The target here is the YjbR protein from Acidobacteriaceae; the sequence shown may be only one domain of it. The binder is an 88-residue minibinder. Its structures and its effects on binding were all computed by models, never measured, so whether any of these designs really binds is unknown.

Target sequence: MTNTEAIERFRRIALGLPGAAEGSHAGAADFRVNDRIFVTLAYAARNQGTLKLTLKQQADFLAERSDIFEAVHGGWGRMGMTLIRLDADEDILSGAITTAYRNVVSKAATKRRAAKK

The site on the target mixes greasy and charged surface. Trp76, Met79, Met81 and Ile37 supply the hydrophobic part, with the small residues Gly74 and Gly75 beside Trp76 in sequence. Around them are many positive charges: Arg32, Arg36, Lys52, Arg78, Lys107 and Lys111. A loop with Gly23, Ser24 and Ala26 adds small side chains, and Asp30 and Asp35 are the acidic exceptions.

Starting binder sequence: MKKYVKRFKKFLKKAKKLNKKEFMEAMDDFYDELLDEMYRDARKEYKRLKKKGFSPEEIKKKMDKFFEKRMRLVDKIFDILLDKLEKR

Folding the sequences together gives this model.
Amino acid sequence: MTNTEAIERFRRIALGLPGAAEGSHAGAADFRVNDRIFVTLAYAARNQGTLKLTLKQQADFLAERSDIFEAVHGGWGRMGMTLIRLDADEDILSGAITTAYRNVVSKAATKRRAAKK
Amino acid sequence: MKKYVKRFKKFLKKAKKLNKKEFMEAMDDFYDELLDEMYRDARKEYKRLKKKGFSPEEIKKKMDKFFEKRMRLVDKIFDILLDKLEKR
């Protein structure tokens, strides 16, 4: 699979999720739901996508497939920002993207509840 | 860049009395807020540079620098916050 094909697959999976929209930052694609980013292609030139994960999710993915997942270096990675190889098996890629998506959707619902209190 | 430092100081004041679990939850929200704001700022800067007529190569270089500066500052903020979390 070429890097271009892998990038397009990532795009397709991200945009297939309900309410997902594509944006850009610094010339790289980002993907949003409720106007909040869940995944990006900022590292696409390195054959990697970025995922916004919880620390537990990151730890679990790294423990299972350290050949596919990598924590972003520094404080961002320590907060759950995670890299995934774009050429990963489609089931793994789709599952990881969906996980990041659900984090954003779930957090928006929790935040609206807290604000009402 | 000053707005990220202001947000950090405001967070520290707000988080002063939080227990470890509450601090982690607030820090996670703060991370999300800073990430979203940084990407919005980058989109605005990209549009500004395009309107000024810079070449694609010049825009890429300027945006890399713009983003790197902000990434480094936020990175340092979260290293500090993670250390404070561990001490609670």
């Amino acid at each position: 699979m070429t890097n271009t094909e892998a990038i397009e697959r990532f795009r397709r999976i991200a945009l297939g999720l309900p309410g997902a929209a594509e944006g850009s930052h610094a010339g790289a694609a980002d993907f949003r739901v409720n106007d909040r980013i869940f995944v990006t292609l900022a590292y696409a030139a390195r054959n990697q996508g970025t995922l916004k994960l919880t620390l537990k999710q990151q730890a679990d993915f790294l423990a299972e497939r350290s050949d596919i997942f990598e924590a972003v270096h520094g404080g961002w990675g320590r907060m759950g920002m995670t890299l995934i190889r774009l050429d990963a098996d489609e089931d793994i890629l789709s599952g990881a993207i969906t996980t990041a998506y659900r984090n954003v959707v779930s957090k928006a619902a929790t935040k609206r509840r807290a604000a009402k209190k | 860049m000053k707005k990220y430092v202001k947000r950090f100081k405001k967070f520290l004041k707000k988080a002063k009395k939080l227990n470890k679990k509450e601090f982690m939850e607030a820090m996670d929200d703060f991370y999300d807020e800073l990430l979203d704001e940084m990407y919005r700022d980058a989109r605005k800067e990209y549009k500004r540079l395009k309107k000024k007529g810079f070449s694609p190569e010049e825009i890429k270089k300027k945006m890399d620098k713009f983003f790197e500066k902000r990434m480094r500052l936020v990175d340092k903020i979260f290293d500090i916050l993670l250390d404070k979390l561990e001490k609670r």

The starting design met this site with its second and third helices. On the second, the binder's Met27, Tyr31, Leu35, Met38 and Tyr39 covered hydrophobic surface, while Asp28, Asp29, Asp32 and Asp36 faced the target's lysines and arginines. On the third, Met71, Val74, Asp75, Phe78 and Leu82 ran along Trp76, Met79 and their neighbours. This was the first running best, and each design below changed one residue of whichever binder was the running best at the time.

### Design 1: Tyr39 to Gln

Tyr39 sits on the binder's second helix, where its ring lay against the target's His25, Ile37 and Thr40. The replacement put a smaller, flexible, polar amide there.

This was predicted to weaken binding, so Tyr39 stayed. The model did not settle on a position for Gln39. A likely reason is that glutamine has no aromatic ring to cover Ile37 and its neighbours.

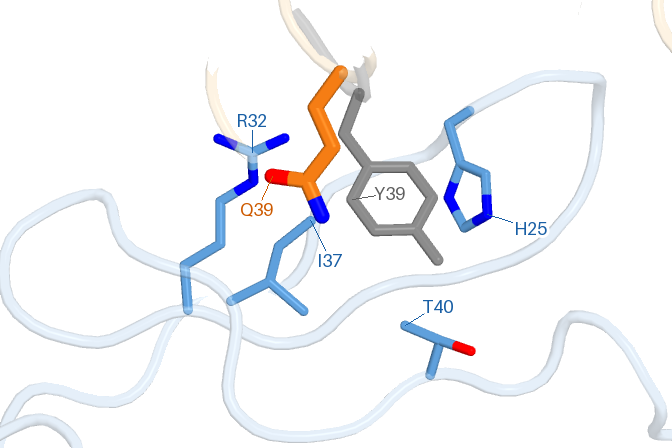
Close-up of the binder's Tyr39 to Gln, with the old side chain in gray, the new one in orange and the target's His25, Arg32, Ile37 and Thr40 in blue. Only one of the repeated predictions is pictured each time, with dashes for its possible hydrogen bonds; a bond that most other predictions lack is treated as absent in the text.

### Design 2: Asp75 to Gly

Asp75, on the third helix, touched the target's Gly74 and Trp76, and its side chain hydrogen-bonded to the backbone of Gly75 and Trp76. Glycine removes the side chain altogether, along with its charge and those hydrogen bonds.

The modelled interaction got much stronger, and Gly75 was carried forward in a new running best. The binder's Gly75 itself made only slight contact with the target's Gly75 and Trp76. Elsewhere, the binder's Asp28 gained a salt bridge with Lys52, Phe67 met Ala42, and Met71 reached Met81. Perhaps the bulk and charge of aspartate beside Trp76 cost more than its hydrogen bonds returned, though the contacts alone don't prove it.

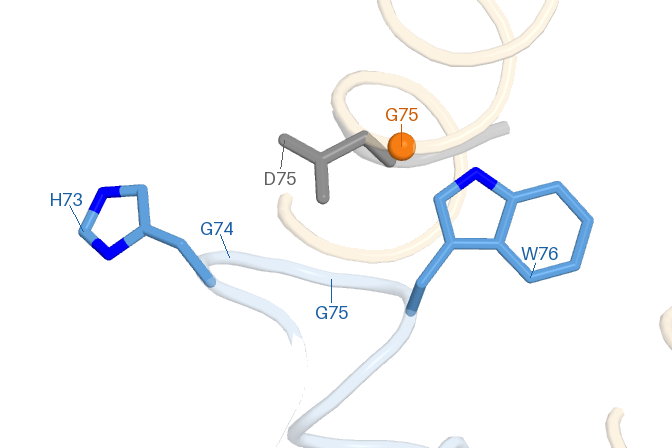
Close-up of the binder's Asp75 to Gly, with the target's His73, Gly74, Gly75 and Trp76.

### Design 3: Phe78 to Tyr

Phe78, one turn further along the third helix, lay against the target's Gly75, Trp76 and Met79. The replacement kept the ring and added a hydroxyl group.

Predicted affinity decreased sharply, and Phe78 was kept. Tyr78 still touched the same three residues, but the binder's Asp28 lost its salt bridge with Lys52 and Met71 no longer met Met81. The added polar group may suit this largely hydrophobic spot poorly, but the contacts don't fully account for so large a drop.

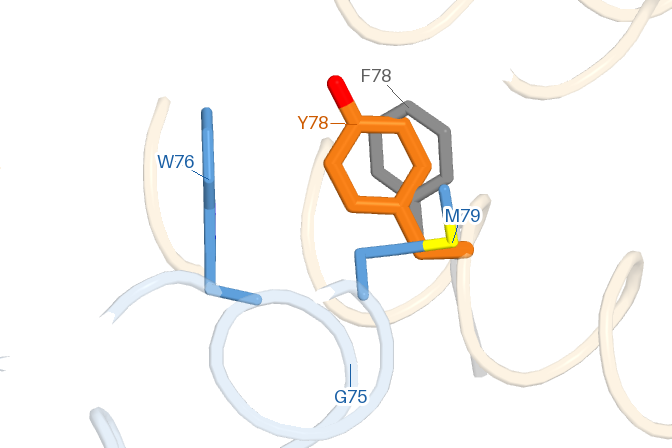
Close-up of the binder's Phe78 to Tyr, with the target's Gly75, Trp76 and Met79.

### Design 4: Leu35 to Val

Leu35 is near the middle of the second helix, where it filled the space between the target's Ile37, Trp76 and Met81. Valine is also hydrophobic, but shorter.

The replacement was expected to reduce affinity by a large margin, and the running best was unchanged. Val35 kept only Trp76, losing Ile37 and Met81, which fits its shorter side chain. There was wider disruption too: Asp28 and Asp29 lost salt bridges with Lys52 and Lys107, and Tyr31 lost Met81, while Asp36 gained a salt bridge with Arg36.

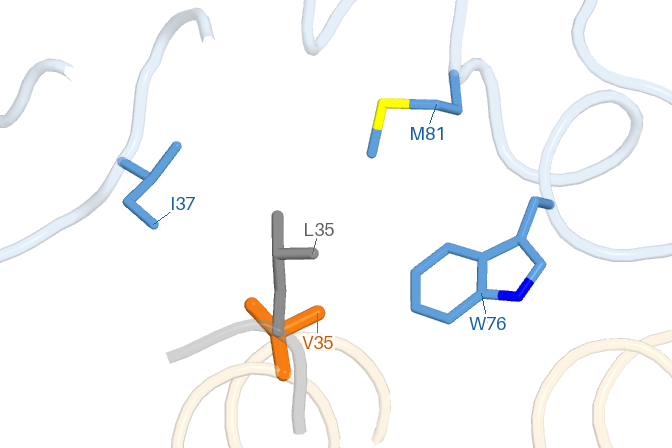
Close-up of the binder's Leu35 to Val, with the target's Ile37, Trp76 and Met81.

### Design 5: Leu82 to Val

Leu82 is toward the end of the third helix, against the target's Met79 and the side chain of Arg78. This design made the same trim as the last one, leucine to valine, at the other end of the interface.

Binding was again predicted to weaken greatly, so Leu82 remained. Val82 touched the same two residues. The visible losses were elsewhere: the binder's Tyr39 gave up its hydrogen bond to Thr40, Phe67 left Ala42, and Met71 left Met81, against one new salt bridge from Asp36 to Arg36. The smaller side chain probably covers Met79 less well, but that is only a partial explanation.

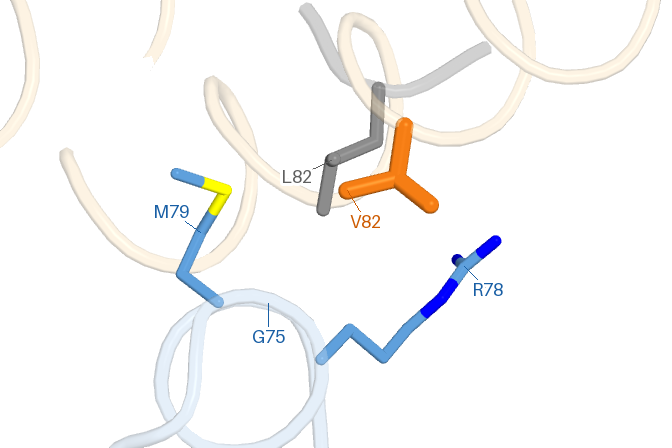
Close-up of the binder's Leu82 to Val, with the target's Gly75, Arg78 and Met79.

### Design 6: Asp32 to Thr

Asp32, on the second helix, made salt bridges with three positive target residues: Arg36, Lys52 and Lys107. Threonine is similar in size but uncharged.

The modelled interaction became far weaker, and Asp32 was retained. Thr32 made only passing contact with Arg36 and Lys52. The binder also lost the salt bridge from Asp36 to Arg32, as well as Tyr39's contacts with Asp30 and Thr40. The simplest reading is that a neutral side chain cannot answer this cluster of positive charge.

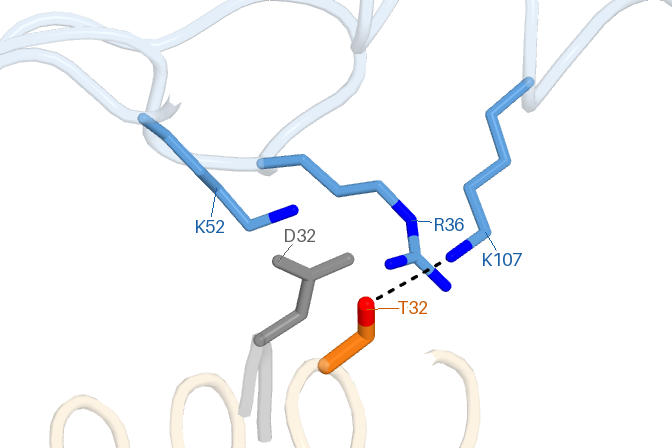
Close-up of the binder's Asp32 to Thr, with the target's Arg36, Lys52 and Lys107.

### Design 7: Met27 to Trp

Met27, near the start of the second helix, lay against the target's Met79. Tryptophan offered a much larger aromatic surface at the same point.

This replacement was predicted to diminish binding heavily, and it was not kept. Trp27 did touch both Trp76 and Met79, but the whole modelled placement of the binder shifted. Phe23 gained Met79, Asp29 gained a salt bridge with Arg36 and Tyr31 gained Ile37. In exchange, Tyr31 lost Met79, and Asp32 lost its salt bridges with Arg36 and Lys107. The indole was probably too bulky for the original arrangement.

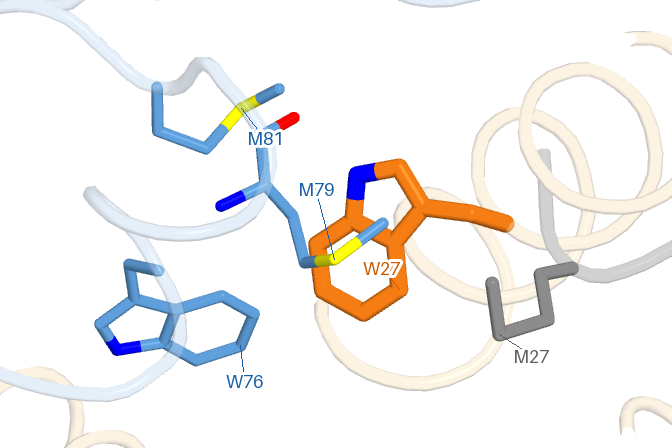
Close-up of the binder's Met27 to Trp, with the target's Trp76, Met79 and Met81.

### Design 8: Arg43 to Leu

Arg43, late in the second helix, touched the target's Ser24 and formed a salt bridge with Asp30, but it also sat close to the like-charged Arg32. Leucine removes the attraction and the repulsion together.

Predicted affinity hardly moved, and Arg43 stayed in the running best. Leu43 made only light contact with Ser24 and Ala26. The lost salt bridge may have been offset by relief from Arg32.

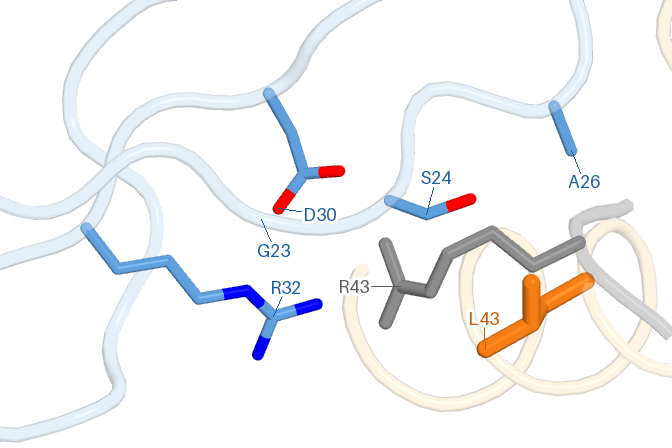
Close-up of the binder's Arg43 to Leu, with the target's Gly23, Ser24, Ala26, Asp30 and Arg32.

### Design 9: Met27 to Ile

This design returned to Met27 and its contact with the target's Met79, this time with a compact, branched hydrophobic residue.

The model saw no real change in binding, so methionine was kept. Ile27 still lay against Met79. Salt bridges were reshuffled: Asp28 lost Lys52 and Asp32 lost Arg36, while Asp36 gained Arg36 and a hydrogen bond to the backbone of Ile37. Leu35 gained Lys52 as Tyr31 lost Met81. Isoleucine probably held its place because it is hydrophobic and of similar size.

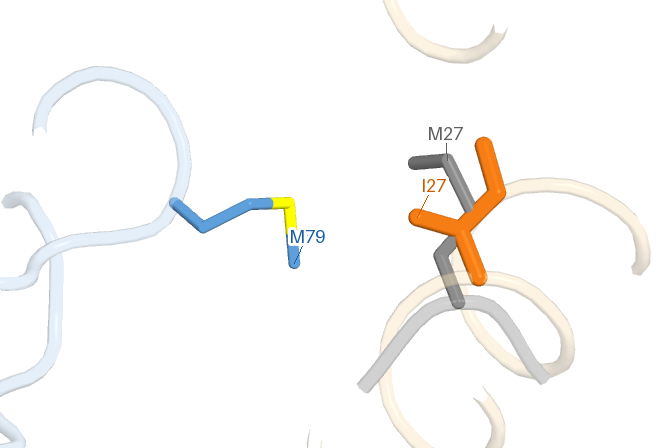
Close-up of the binder's Met27 to Ile, with the target's Met79.

### Design 10: Leu35 to Met

Leu35 was tested again at its place against the target's Ile37, Trp76 and Met81. Methionine is hydrophobic too, but longer and more flexible.

The replacement was predicted to weaken binding, though less severely than valine had, and leucine held its position. Met35 touched all three of the same residues, so the contact list does not explain the loss. Methionine's greater flexibility may be part of it.

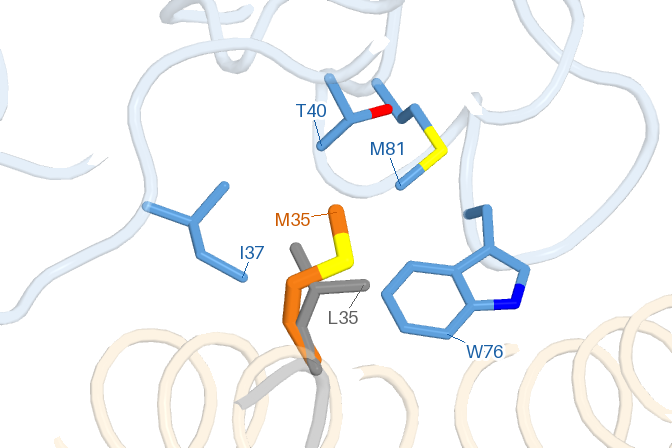
Close-up of the binder's Leu35 to Met, with the target's Ile37, Thr40, Trp76 and Met81.

### Design 11: Val74 to Gly

Val74, on the third helix just before the binder's Gly75, lay against the target's Trp76. The replacement removed its side chain, leaving two glycines in a row.

It was predicted to boost binding, and Gly74 joined Gly75 in the running best. Gly74 kept only a faint contact with Trp76, and Met38 lost its own. The binder's Leu34 now reached that tryptophan, while Asp32 lost its salt bridge with Arg36. Removing valine's bulk may have made room for Leu34 at Trp76.

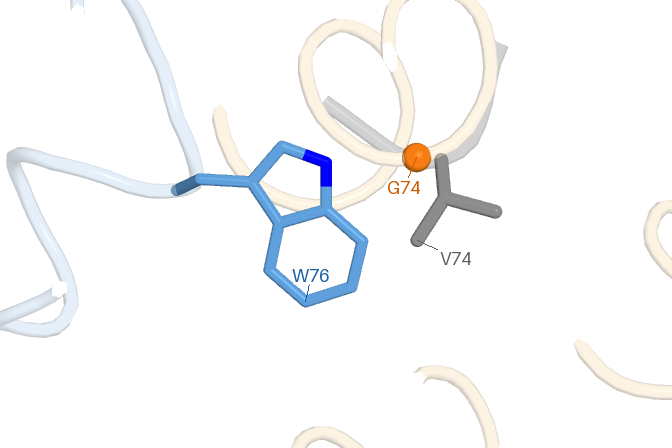
Close-up of the binder's Val74 to Gly, with the target's Trp76.

### Design 12: Glu86 to Lys

Glu86 lies near the end of the third helix and had no steady contact with the target. Lysine reverses its charge.

Predicted affinity stayed about level, and Glu86 was kept. Lys86 came near the target's Arg78, a pairing of like charges that would be mildly unfavourable in principle. At this edge of the interface, it seems to have mattered little.

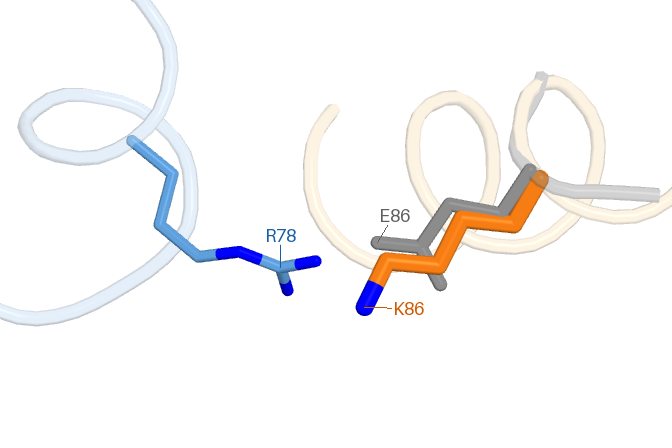
Close-up of the binder's Glu86 to Lys, with the target's Arg78.

### Design 13: Met71 to Phe

Met71, on the third helix, lay against the target's Trp76 and Met81, and its backbone hydrogen-bonded to Trp76. Phenylalanine swaps a flexible chain for a rigid ring.

The modelled interaction got weaker, so methionine stayed. Phe71 kept the backbone hydrogen bond and Met81, and added Tyr43, but its side chain no longer covered Trp76. Met38 took up contact with Trp76, and Phe67 moved from Ala42 to Ala28. A stiff ring probably fits less easily here than methionine does.

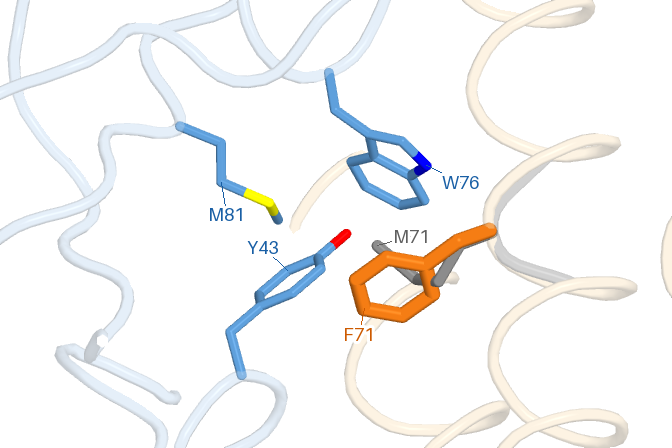
Close-up of the binder's Met71 to Phe, with the target's Tyr43, Trp76 and Met81.

### Design 14: Tyr39 to Phe

In the running best, Tyr39 touched the target's Asp30, Ile37 and Thr40 and hydrogen-bonded to Thr40. Phenylalanine keeps the ring and drops the hydroxyl.

No meaningful change in binding was predicted, and tyrosine was retained. Phe39 held the same three contacts and added Ala42. The hydrogen bond to Thr40 therefore appears to contribute little, with the ring doing most of the work.

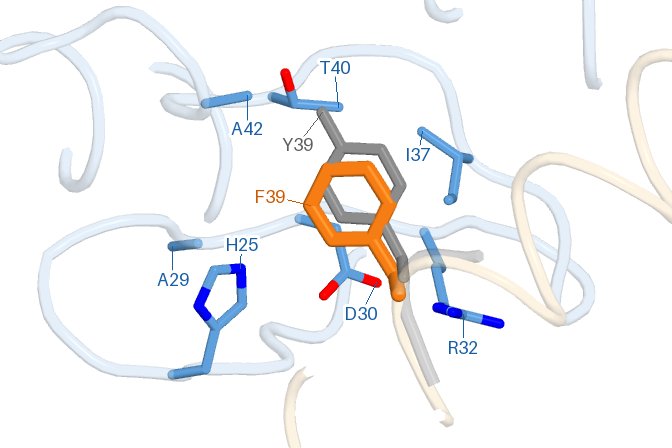
Close-up of the binder's Tyr39 to Phe, with the target's His25, Ala29, Asp30, Arg32, Ile37, Thr40 and Ala42.

### Design 15: Glu86 to Tyr

Glu86, still without a steady target contact, was next exchanged for a large aromatic residue.

Again, predicted affinity was essentially flat, and glutamate remained. Tyr86 found no steady contact either, which is reason enough for the lack of effect.

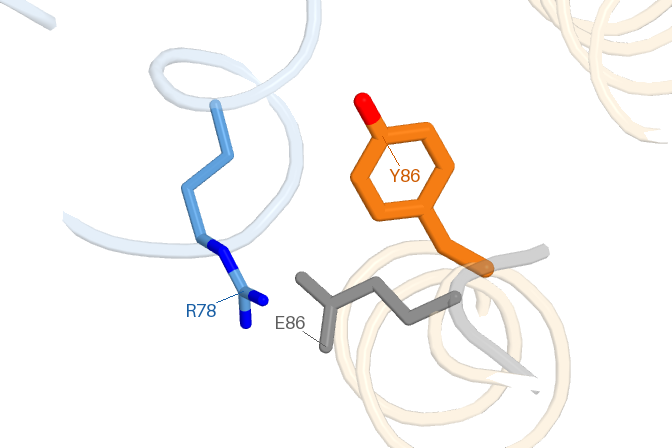
Close-up of the binder's Glu86 to Tyr, with the target's Arg78.

### Design 16: Arg43 to His

Arg43 now touched the target's Gly23 and Ser24 and kept its salt bridge with Asp30. Histidine is shorter and carries much less positive charge near neutral pH.

The replacement was expected to leave affinity about where it was, and arginine stayed. His43 touched only Ser24. As with leucine, losing the salt bridge made no clear difference.

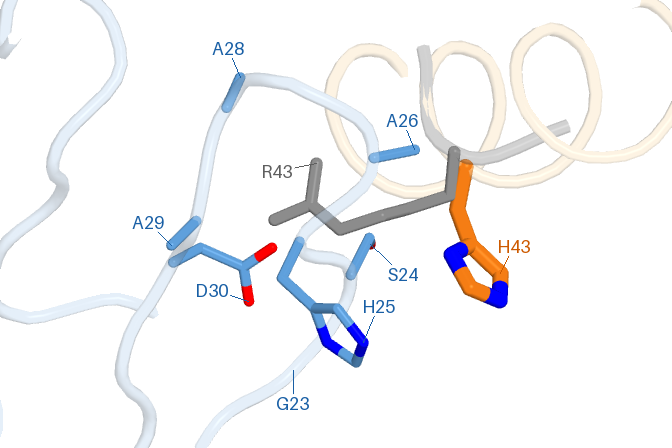
Close-up of the binder's Arg43 to His, with the target's Gly23, Ser24, His25, Ala26, Ala28, Ala29 and Asp30.

### The overall best and what this target wants

The overall best was the binder from Design 11, which carries Asp75 to Gly and Val74 to Gly. It is predicted to bind far more strongly than the starting design.

Final binder sequence: MKKYVKRFKKFLKKAKKLNKKEFMEAMDDFYDELLDEMYRDARKEYKRLKKKGFSPEEIKKKMDKFFEKRMRLGGKIFDILLDKLEKR

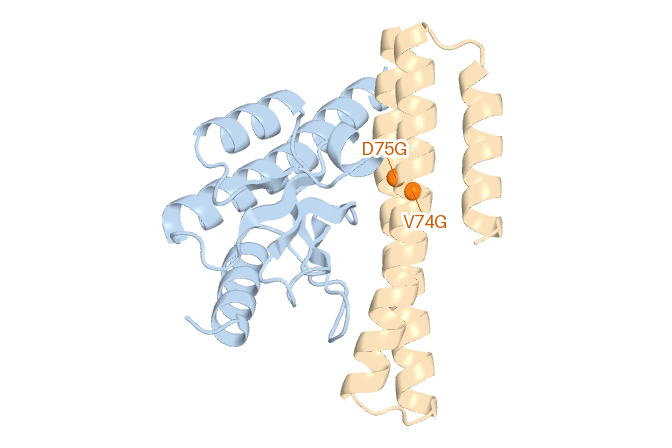
The whole final complex, with the target in pale blue, the binder in pale orange and the side chains that differ from the start as orange spheres.

The predictions favor a binder that covers Trp76, Met79, Met81 and Ile37 with well-fitted hydrophobic side chains. Leucine was preferred at position 35 over both valine and methionine, and at position 82 over valine. Position 78 favored phenylalanine over tyrosine, and position 71 methionine over phenylalanine. Position 27 accepted methionine or isoleucine, but not tryptophan. Position 39 appears to need an aromatic ring, with or without the hydroxyl.

Facing Lys52, Lys107 and Arg36, an acidic residue at position 32 is favored over neutral threonine. The binder's Asp28, Asp29 and Asp36 face similar charges, but they were never varied, so their value is only inferred.

Beside Trp76, the predictions favor very little side chain at positions 74 and 75. Glycine at 74 was tested only with glycine already at 75, and no other small residue was tried at either. Two adjacent glycines can also loosen a helix, so the binder's own folding deserves a check. Positions 43 and 86 tolerated every replacement tried, which makes them the freest places to adjust other properties.

What to avoid is trimming or adding polarity to the hydrophobic core of the interface, forcing in oversized rings, and neutralizing Asp32. A side chain's own hydrogen bonds are also no guarantee of its worth: Asp75 had two, and the model still preferred glycine.